# Minibinder edits against a Phytophthora infestans RXLR effector

The starting design was a 63-residue minibinder with two helices joined by a loop. Its target was an RXLR effector family protein from Phytophthora infestans, possibly a single domain of it.

Starting design: HKLSPSERRTRRNKRLARRLIKIFIREIKENPKEGSERFLRKLERILSSLERDIEALEEADAQ

Target: MLQAFKTVYGERALASLLYEAKGKLDPKKTAETLKSELYAEWFERRISERNFFSGAFNIQRSQATAVDKRIRGEYVNVAFQKHKLKKEATTLGIAV

This is the structural model for those sequences.
């Protein structure tokens, strides 16, 4: 479903849909799970704050709306926590 | 065989996208929240577009 929607409508449209759904739907269900999967894909693709609009959304920074910037902010916080967990695992000698 | 491999992939992807949209519509209707009516109308417009596209592909495949 996620990859199919992304293929038909694009990644920016998918992210916007999931962001809007988060406020309207049960947070324990479909929308939050799919958003977490999308953010994990971005993390594995090494999407960062600096390359977010070009890398994830295929737009220029000047084209980003307020919603686009909110999604970037959410992702950056998630990515920061993932880096922190990865660093902690490396310090303890656990492969990640 | 009436559809190209590319058209079959497109139909498959649109069917899966339709399933996602139907899930969201069902979740809203089961637990309506204030302000979700506008989002529901958006989802219903997306659903209608997908259903038209899928029907056209199914008709082309049956020809």
């Amino acid at each position: 479903m996620l990859q199919a929607f992304k293929t038909v409508y694009g990644e920016r449209a998918l992210a916007s849909l999931l962001y809007e759904a988060k406020g309207k739907l049960d947070p324990k269900k479909t929308a939050e799970t799919l958003k977490s999967e999308l953010y994990a894909e971005w993390f594995e693709r090494r999407i960062s704050e600096r390359n977010f609009f070009s890398g994830a959304f295929n737009i220029q920074r000047s084209q980003a709306t307020a919603v686009d910037k909110r999604i970037r902010g959410e992702y950056v916080n998630v990515a920061f926590q993932k880096h922190k967990l990865k660093k902690e695992a490396t310090t303890l000698g656990i492969a990640v | 065989h009436k559809l190209s491999p590319s058209e079959r992939r497109t139909r498959r992807n649109k069917r899966l996208a339709r399933r996602l949209i139907k899930i969201f519509i069902r979740e809203i209707k089961e637990n309506p929240k204030e302000g979700s009516e506008r989002f529901l109308r958006k989802l219903e417009r997306i659903l209608s577009s997908l259903e038209r596209d899928i029907e056209a592909l199914e008709e082309a495949d049956a020809q």

The binder's first helix lay across a largely hydrophobic target surface that included Met1, Phe5, Leu25 and Leu34. Its loop reached the target's Leu25 backbone, and its second helix met the target's Tyr9, Leu17, Glu20, Ala21 and Lys24.

Nothing was tested in the lab: all structures and binding effects were computed. Each design was made by editing the baseline, the best binder so far, and was compared with it.

## 1. I28M + K33Q + F39M

The binder's Ile28 packed against target Leu25, Lys33 hydrogen-bonded to that leucine's backbone, and Phe39 rested on target Leu17, Glu20, Ala21 and Lys24. Together, the edits seemed strongly unfavorable to predicted binding. No reliable complex emerged. Several neighboring contacts were altered at once, so no single edit could be blamed.

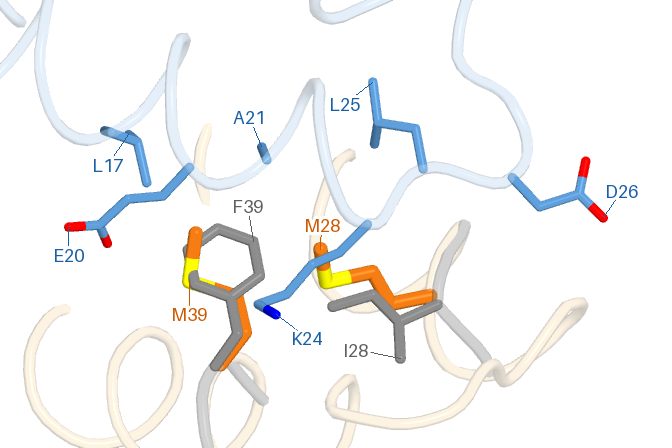
F39M and I28M near target Leu17, Glu20, Ala21, Lys24 and Leu25, with old side chains gray, new ones orange and target residues blue. Only one of the repeated predictions is pictured each time, with dashes for its possible hydrogen bonds; the text counts only contacts that most of the models share.

## 2. A17P

Ala17, in the binder's first helix, sat against target Phe5. The predicted change in binding was a large decrease, and the binder had no dependable placement. Proline lacks a backbone NH and probably distorted the helix where it met the target.

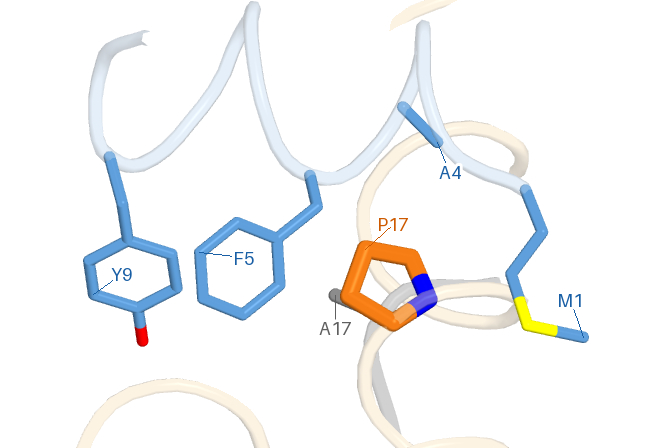
A17P beside target Met1, Ala4, Phe5 and Tyr9.

## 3. L20M

Leu20, also in the binder's first helix, touched target Met1, Phe5 and Leu34. The variant's modelled engagement with the target intensified, and it became the baseline. Met20 kept the same partners, while the binder's Phe24 gained target Leu34 and lost Leu17 and Ala21. The flexible, unbranched methionine may have let this hydrophobic cluster settle differently.

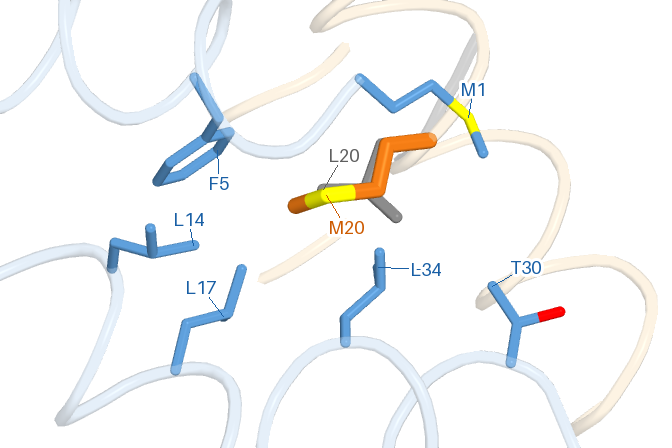
L20M among target Met1, Phe5, Leu14, Leu17, Thr30 and Leu34.

## 4. R19V + M20L + E27Y

The binder's Arg19 touched target Met1, and Met20 contacted Met1, Phe5 and Leu34. Its Glu27 lay against target Lys29 and hydrogen-bonded to Thr30. The combination appeared highly detrimental to predicted binding, leaving the binder's position unresolved. Replacing the carboxylate with a bulky ring was one possible cause, though the edits were not separated.

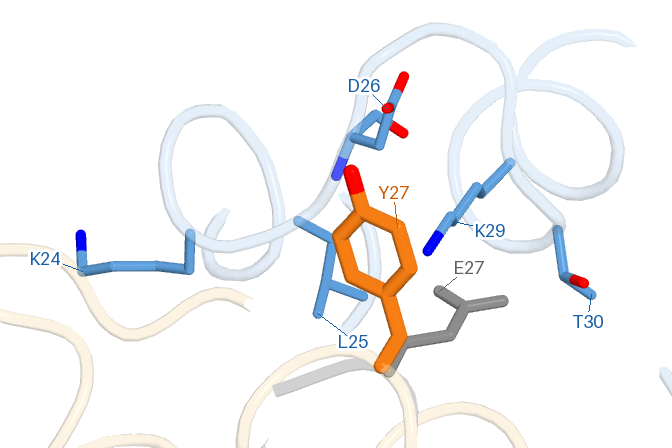
E27Y near target Lys24, Leu25, Asp26, Lys29 and Thr30, overlaid on the earlier design's pose.

## 5. E27L

This edit changed only the binder's Glu27, the partner of target Lys29 and Thr30. The computed effect on binding was a steep drop, with no trustworthy complex. Leucine can neither accept a hydrogen bond from threonine nor complement lysine's charge, which suggested that this site needed polar chemistry.

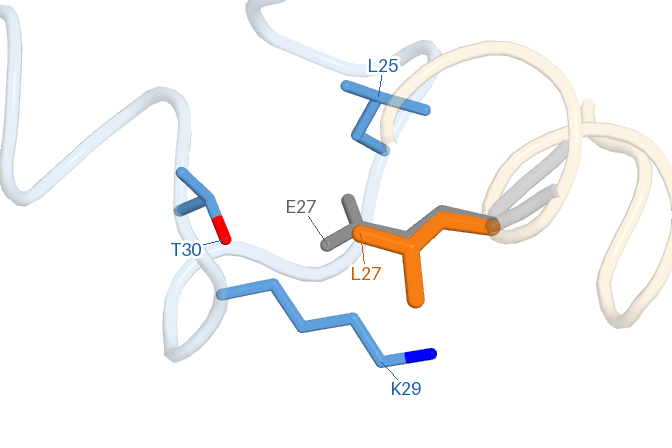
E27L near target Leu25, Lys29 and Thr30, overlaid on the earlier design's pose.

## 6. L16D + F39Y + A60L

The binder's Leu16 touched target Ala4, and Phe39 covered target Leu17, Glu20, Ala21 and Lys24. Ala60, late in the second helix, had no lasting target contact. Predicted engagement strengthened, and all three edits entered the baseline.

Tyr39 kept the ring's packing and added a hydrogen bond to the target's Leu17 backbone. Asp16 still touched Ala4, and Leu60 stayed clear of the target. The binder's Lys42 and Leu43 also reached target Leu17, and its Ser36 reached Lys24. The new hydrogen bond was a plausible contributor, but this design did not isolate it.

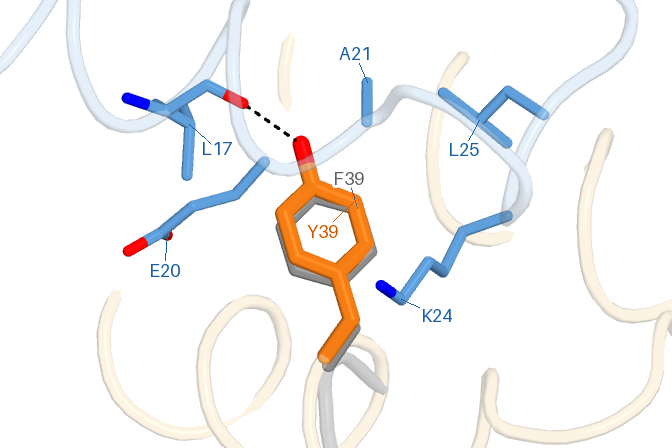
F39Y beside target Leu17, Glu20, Ala21, Lys24 and Leu25.

## 7. R38K

Arg38, in the binder's second helix, made no persistent contact with the target. The edit seemed inconsequential for predicted binding and was not kept. Lys38 also stayed off the interface and preserved the positive charge, which probably explained the tolerance.

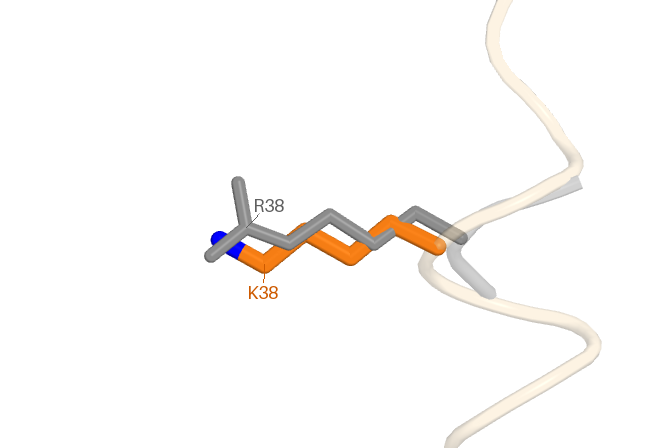
R38K, with no target residue close enough to be drawn.

## 8. M20Q + E27D + K42E

The binder's Met20 sat among target Met1, Phe5 and Leu34, and Glu27 met Lys29 and Thr30. Its Lys42 touched target Leu17 and formed a salt bridge with Glu20. The predicted change was a large loss of binding, and no credible arrangement was found. Each edit was a possible cause: a polar amide in a hydrophobic cluster, a shorter reach toward Thr30, and an acid facing an acid.

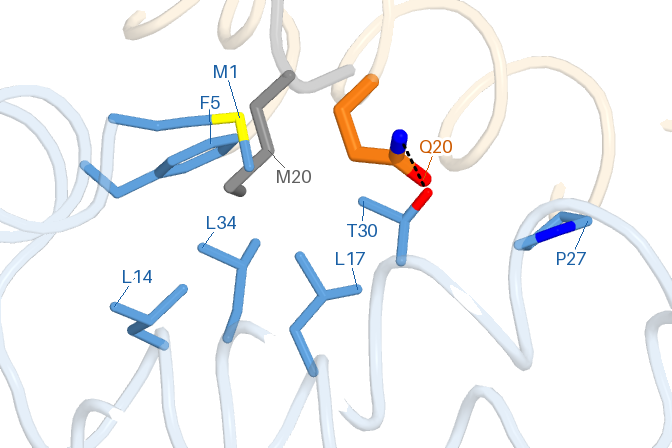
M20Q among target Met1, Phe5, Leu14, Leu17, Pro27, Thr30 and Leu34.

## 9. M20L

This edit restored the binder's original leucine where Met20 touched target Met1, Phe5 and Leu34. Modelled engagement remained about steady, and the baseline kept methionine. Leu20 had the same partners. The binder's Phe24 regained target Leu17, while Lys42 and Leu43 lost it. Either hydrophobic residue apparently fitted, and methionine's earlier advantage may have depended on the surrounding sequence.

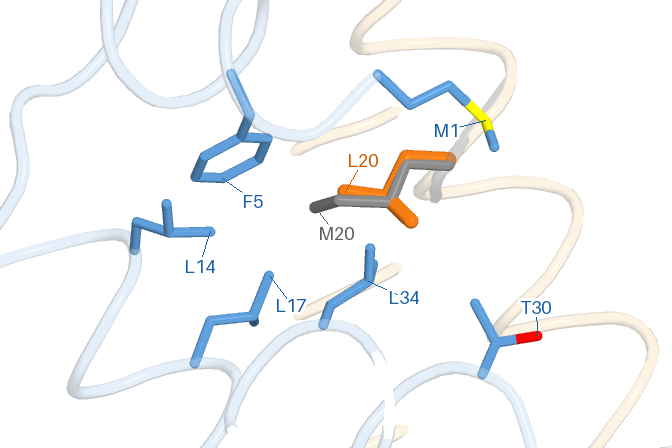
M20L among target Met1, Phe5, Leu14, Leu17, Thr30 and Leu34.

## 10. L50R

Leu50, in the binder's second helix, packed against target Tyr9. The edit appeared very unfavorable to predicted binding. Arg50 still touched Tyr9, but other contacts shifted: the binder's Ala17 gained target Val8 and Tyr9, Asp16 lost Ala4, and Lys33 and Ser36 lost Lys24. A long, charged side chain may have fitted this spot poorly and nudged the binder out of position.

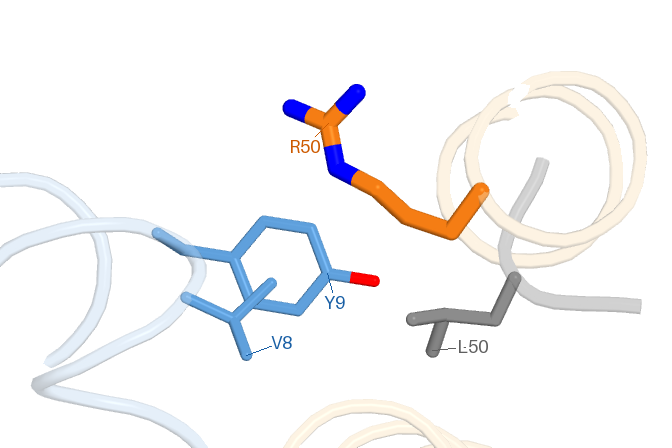
L50R beside target Val8 and Tyr9.

## 11. E27P + K42E + S49D

The binder's Glu27 contacted target Lys29 and Thr30, Lys42 met Leu17 and paired with Glu20, and Ser49 only grazed Tyr9. Computed binding fell sharply, and the complex could not be placed with confidence. Proline removed a hydrogen-bonding side chain and could have bent the helix, while Glu42 may have repelled target Glu20. The individual effects remained unknown.

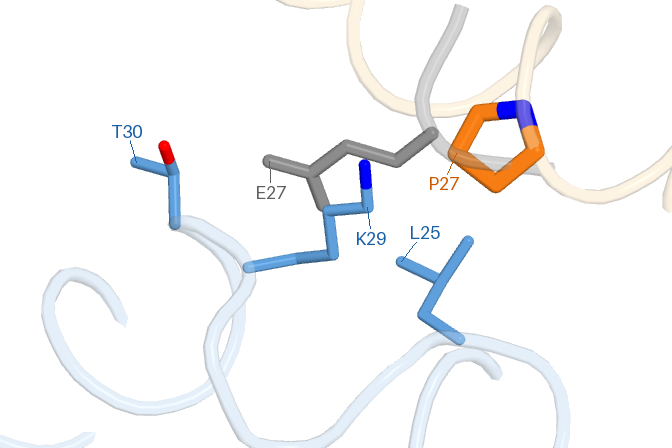
E27P near target Leu25, Lys29 and Thr30.

## 12. K42A

Here the binder's Lys42, which lay on target Leu17 and bridged to Glu20, was changed alone. Predicted engagement faded drastically, with no reliable pose. Alanine offers neither the charge nor the long aliphatic stem, so losing the salt bridge, the packing or both was the likely cause.

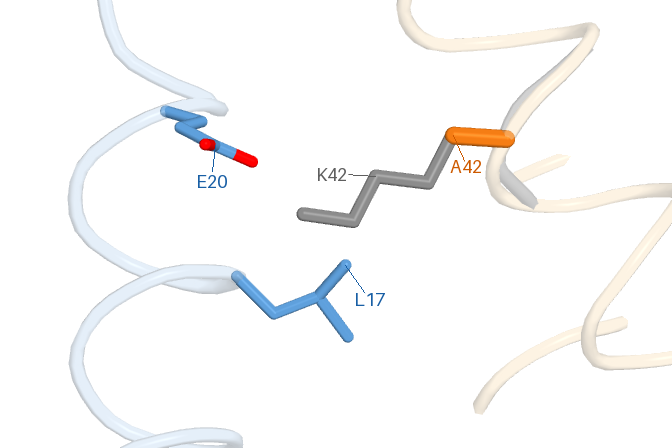
K42A near target Leu17 and Glu20, overlaid on the earlier design's pose.

## 13. L43W

Leu43, in the binder's second helix, touched target Leu17. Tryptophan seemed strongly unfavorable to predicted binding. It reached target Phe5 as well as Leu17, but the binder's Tyr39 lost its packing on Leu17 and Asn13 lost Ala4. Despite some new contacts elsewhere, the large ring probably crowded an interface that already fitted.

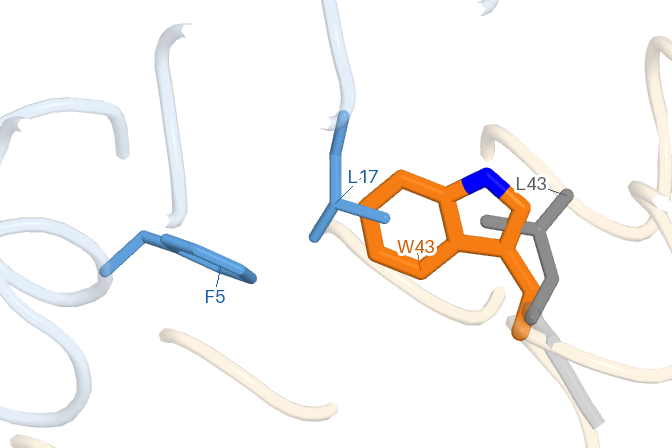
L43W beside target Phe5 and Leu17.

## 14. A17W + E34H + S36Q

The binder's Ala17 rested on target Phe5, its loop residue Glu34 brushed Gly23, and Ser36 touched Lys24. The modelled change in binding was a large decrease.

Trp17 spread over target Phe5, Val8, Tyr9, Leu14 and Leu17 and hydrogen-bonded to the Ala4 and Phe5 backbone. Gln36 bonded to the target's Lys24 backbone, and His34 made no lasting contact. However, the binder's Met20 and Ile23 lost target Met1, and Ile21 lost Phe5. Tryptophan may have wedged the first helix away, although the other edits could have contributed.

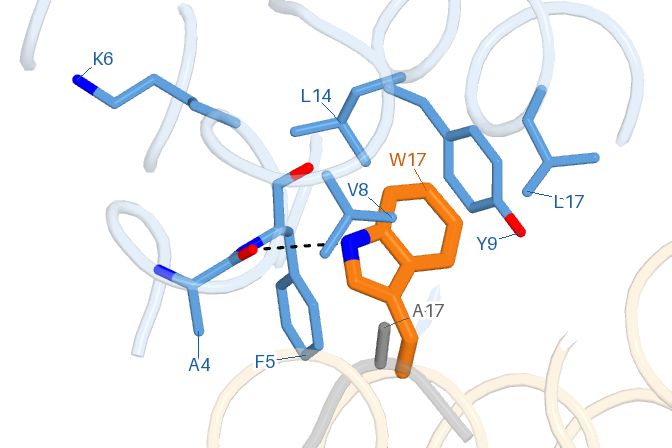
A17W among target Ala4, Phe5, Lys6, Val8, Tyr9, Leu14 and Leu17.

## 15. I28N

Ile28, near the end of the binder's first helix, packed against target Leu25. The variant's predicted engagement increased, and it became the baseline. Asn28 traded that packing for a hydrogen bond to the target's Lys24 backbone. The binder's Tyr39 gained target Leu25 and Lys33 gained Gly23, while Leu43 lost Leu17. A small amide probably suited the exposed backbone of this target loop.

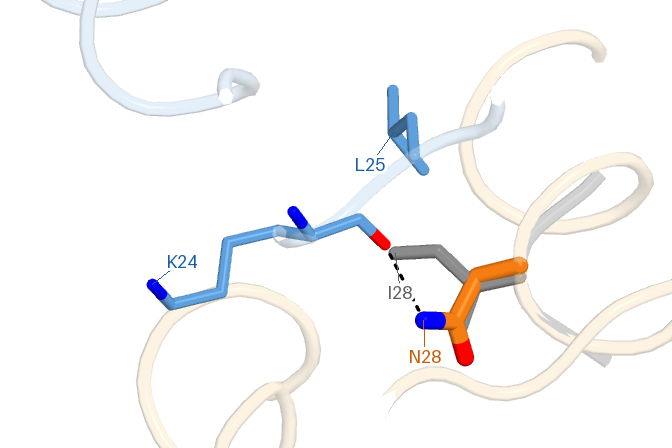
I28N beside target Lys24 and Leu25.

## 16. F24L

The binder's Phe24 sat centrally among target Leu17, Leu18, Leu25, Thr30, Ala31 and Leu34. The edit appeared highly damaging to predicted binding. Leu24 retained only Leu25, Thr30 and Ala31, and the binder's Asp16 lost its packing and backbone hydrogen bond with target Met1. Leucine was probably too small to fill the pocket.

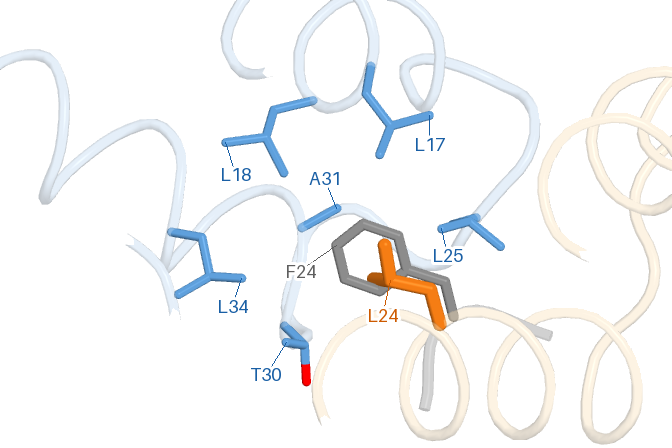
F24L among target Leu17, Leu18, Leu25, Thr30, Ala31 and Leu34.

## 17. Y39F

The binder's Tyr39 hydrogen-bonded to the target's Leu17 backbone and packed on Leu17, Glu20, Ala21, Lys24 and Leu25. The computed change in binding was a decrease. Phe39 kept the packing but lost the hydrogen bond. The binder's Asn28 and Ser36 also lost target Lys24, and Lys33 lost Gly23. The hydroxyl thus seemed to help hold this region in place, supporting a role for F39Y in design 6.

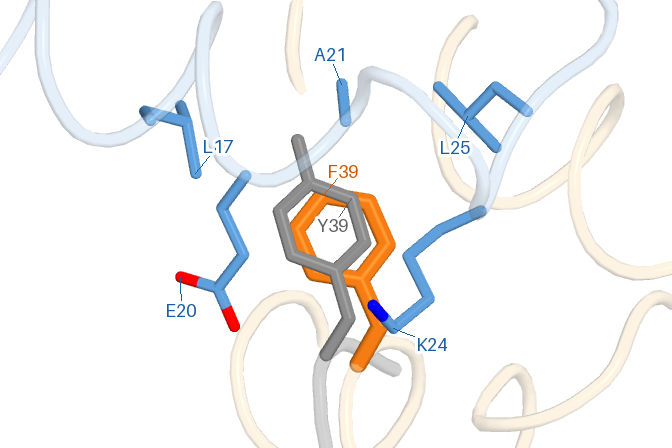
Y39F beside target Leu17, Glu20, Ala21, Lys24 and Leu25.

## 18. Y39L

This edit replaced the same binder tyrosine, with its bond to target Leu17 and its packing from there to Leu25. Modelled engagement weakened greatly. Leu39 showed the same losses as Phe39 and also stopped touching target Leu17. The larger penalty suggested that the ring mattered in addition to the hydroxyl.

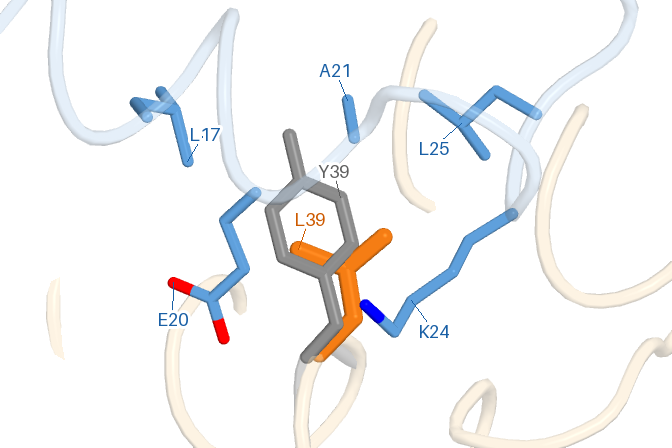
Y39L beside target Leu17, Glu20, Ala21, Lys24 and Leu25.

## 19. K14E + R19L + K42L

The binder's Lys14 touched target Val8, Arg19 touched Met1, and Lys42 met Leu17 and paired with Glu20. The set seemed strongly unfavorable to predicted binding and gave no dependable complex. Losing the salt bridge was a plausible cause, consistent with K42A, but the other edits could not be ruled out.

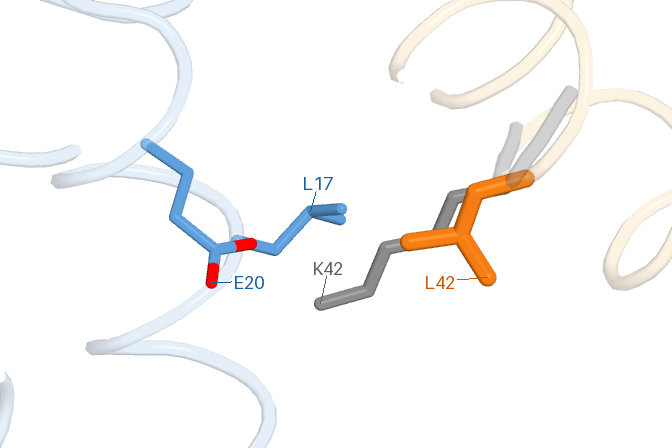
K42L near target Leu17 and Glu20, overlaid on the earlier design's pose.

## The resulting binder

Design 15 was the best overall, carrying L16D + L20M + I28N + F39Y + A60L. Its predicted binding was far better than the starting design's, and its interface was modelled with confidence.

Final sequence: HKLSPSERRTRRNKRDARRMIKIFIRENKENPKEGSERYLRKLERILSSLERDIEALEELDAQ

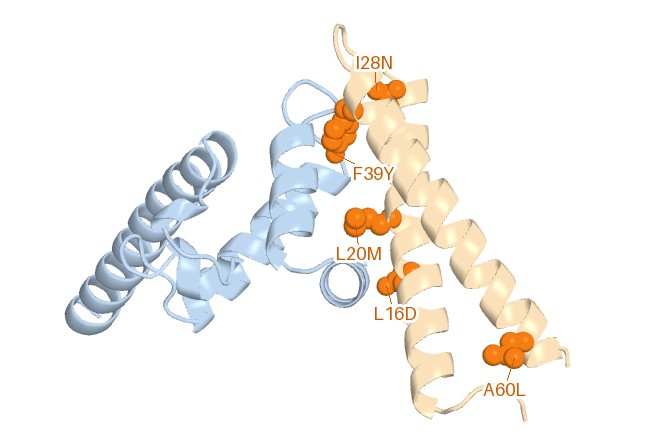
The final complex, with the target pale blue, the binder pale orange and side chains that differ from the start shown as orange spheres.

## What the target wanted

The predictions favored a hydrophobic center on the binder. Phe24 filled the pocket around target Leu18, Leu25 and Leu34 much better than leucine did. Methionine or leucine at binder position 20 covered target Met1, Phe5 and Leu34, and Leu50 suited target Tyr9.

Around that center, they favored specific polar partners. The binder's Glu27 met target Lys29 and Thr30, and its Lys42 paired with target Glu20. Its Asn28 and Tyr39 bonded to the target backbone at Lys24 and Leu17, respectively, with Tyr39 apparently needing both ring and hydroxyl.

They disfavored removing the charged side chains at binder positions 27 and 42, or introducing proline at 17, tryptophan at 43 or arginine at 50. Tryptophan at 17 was also suspect, though it was tried only alongside other edits. Extra contacts from a bulky residue did not improve predicted binding when existing ones were displaced.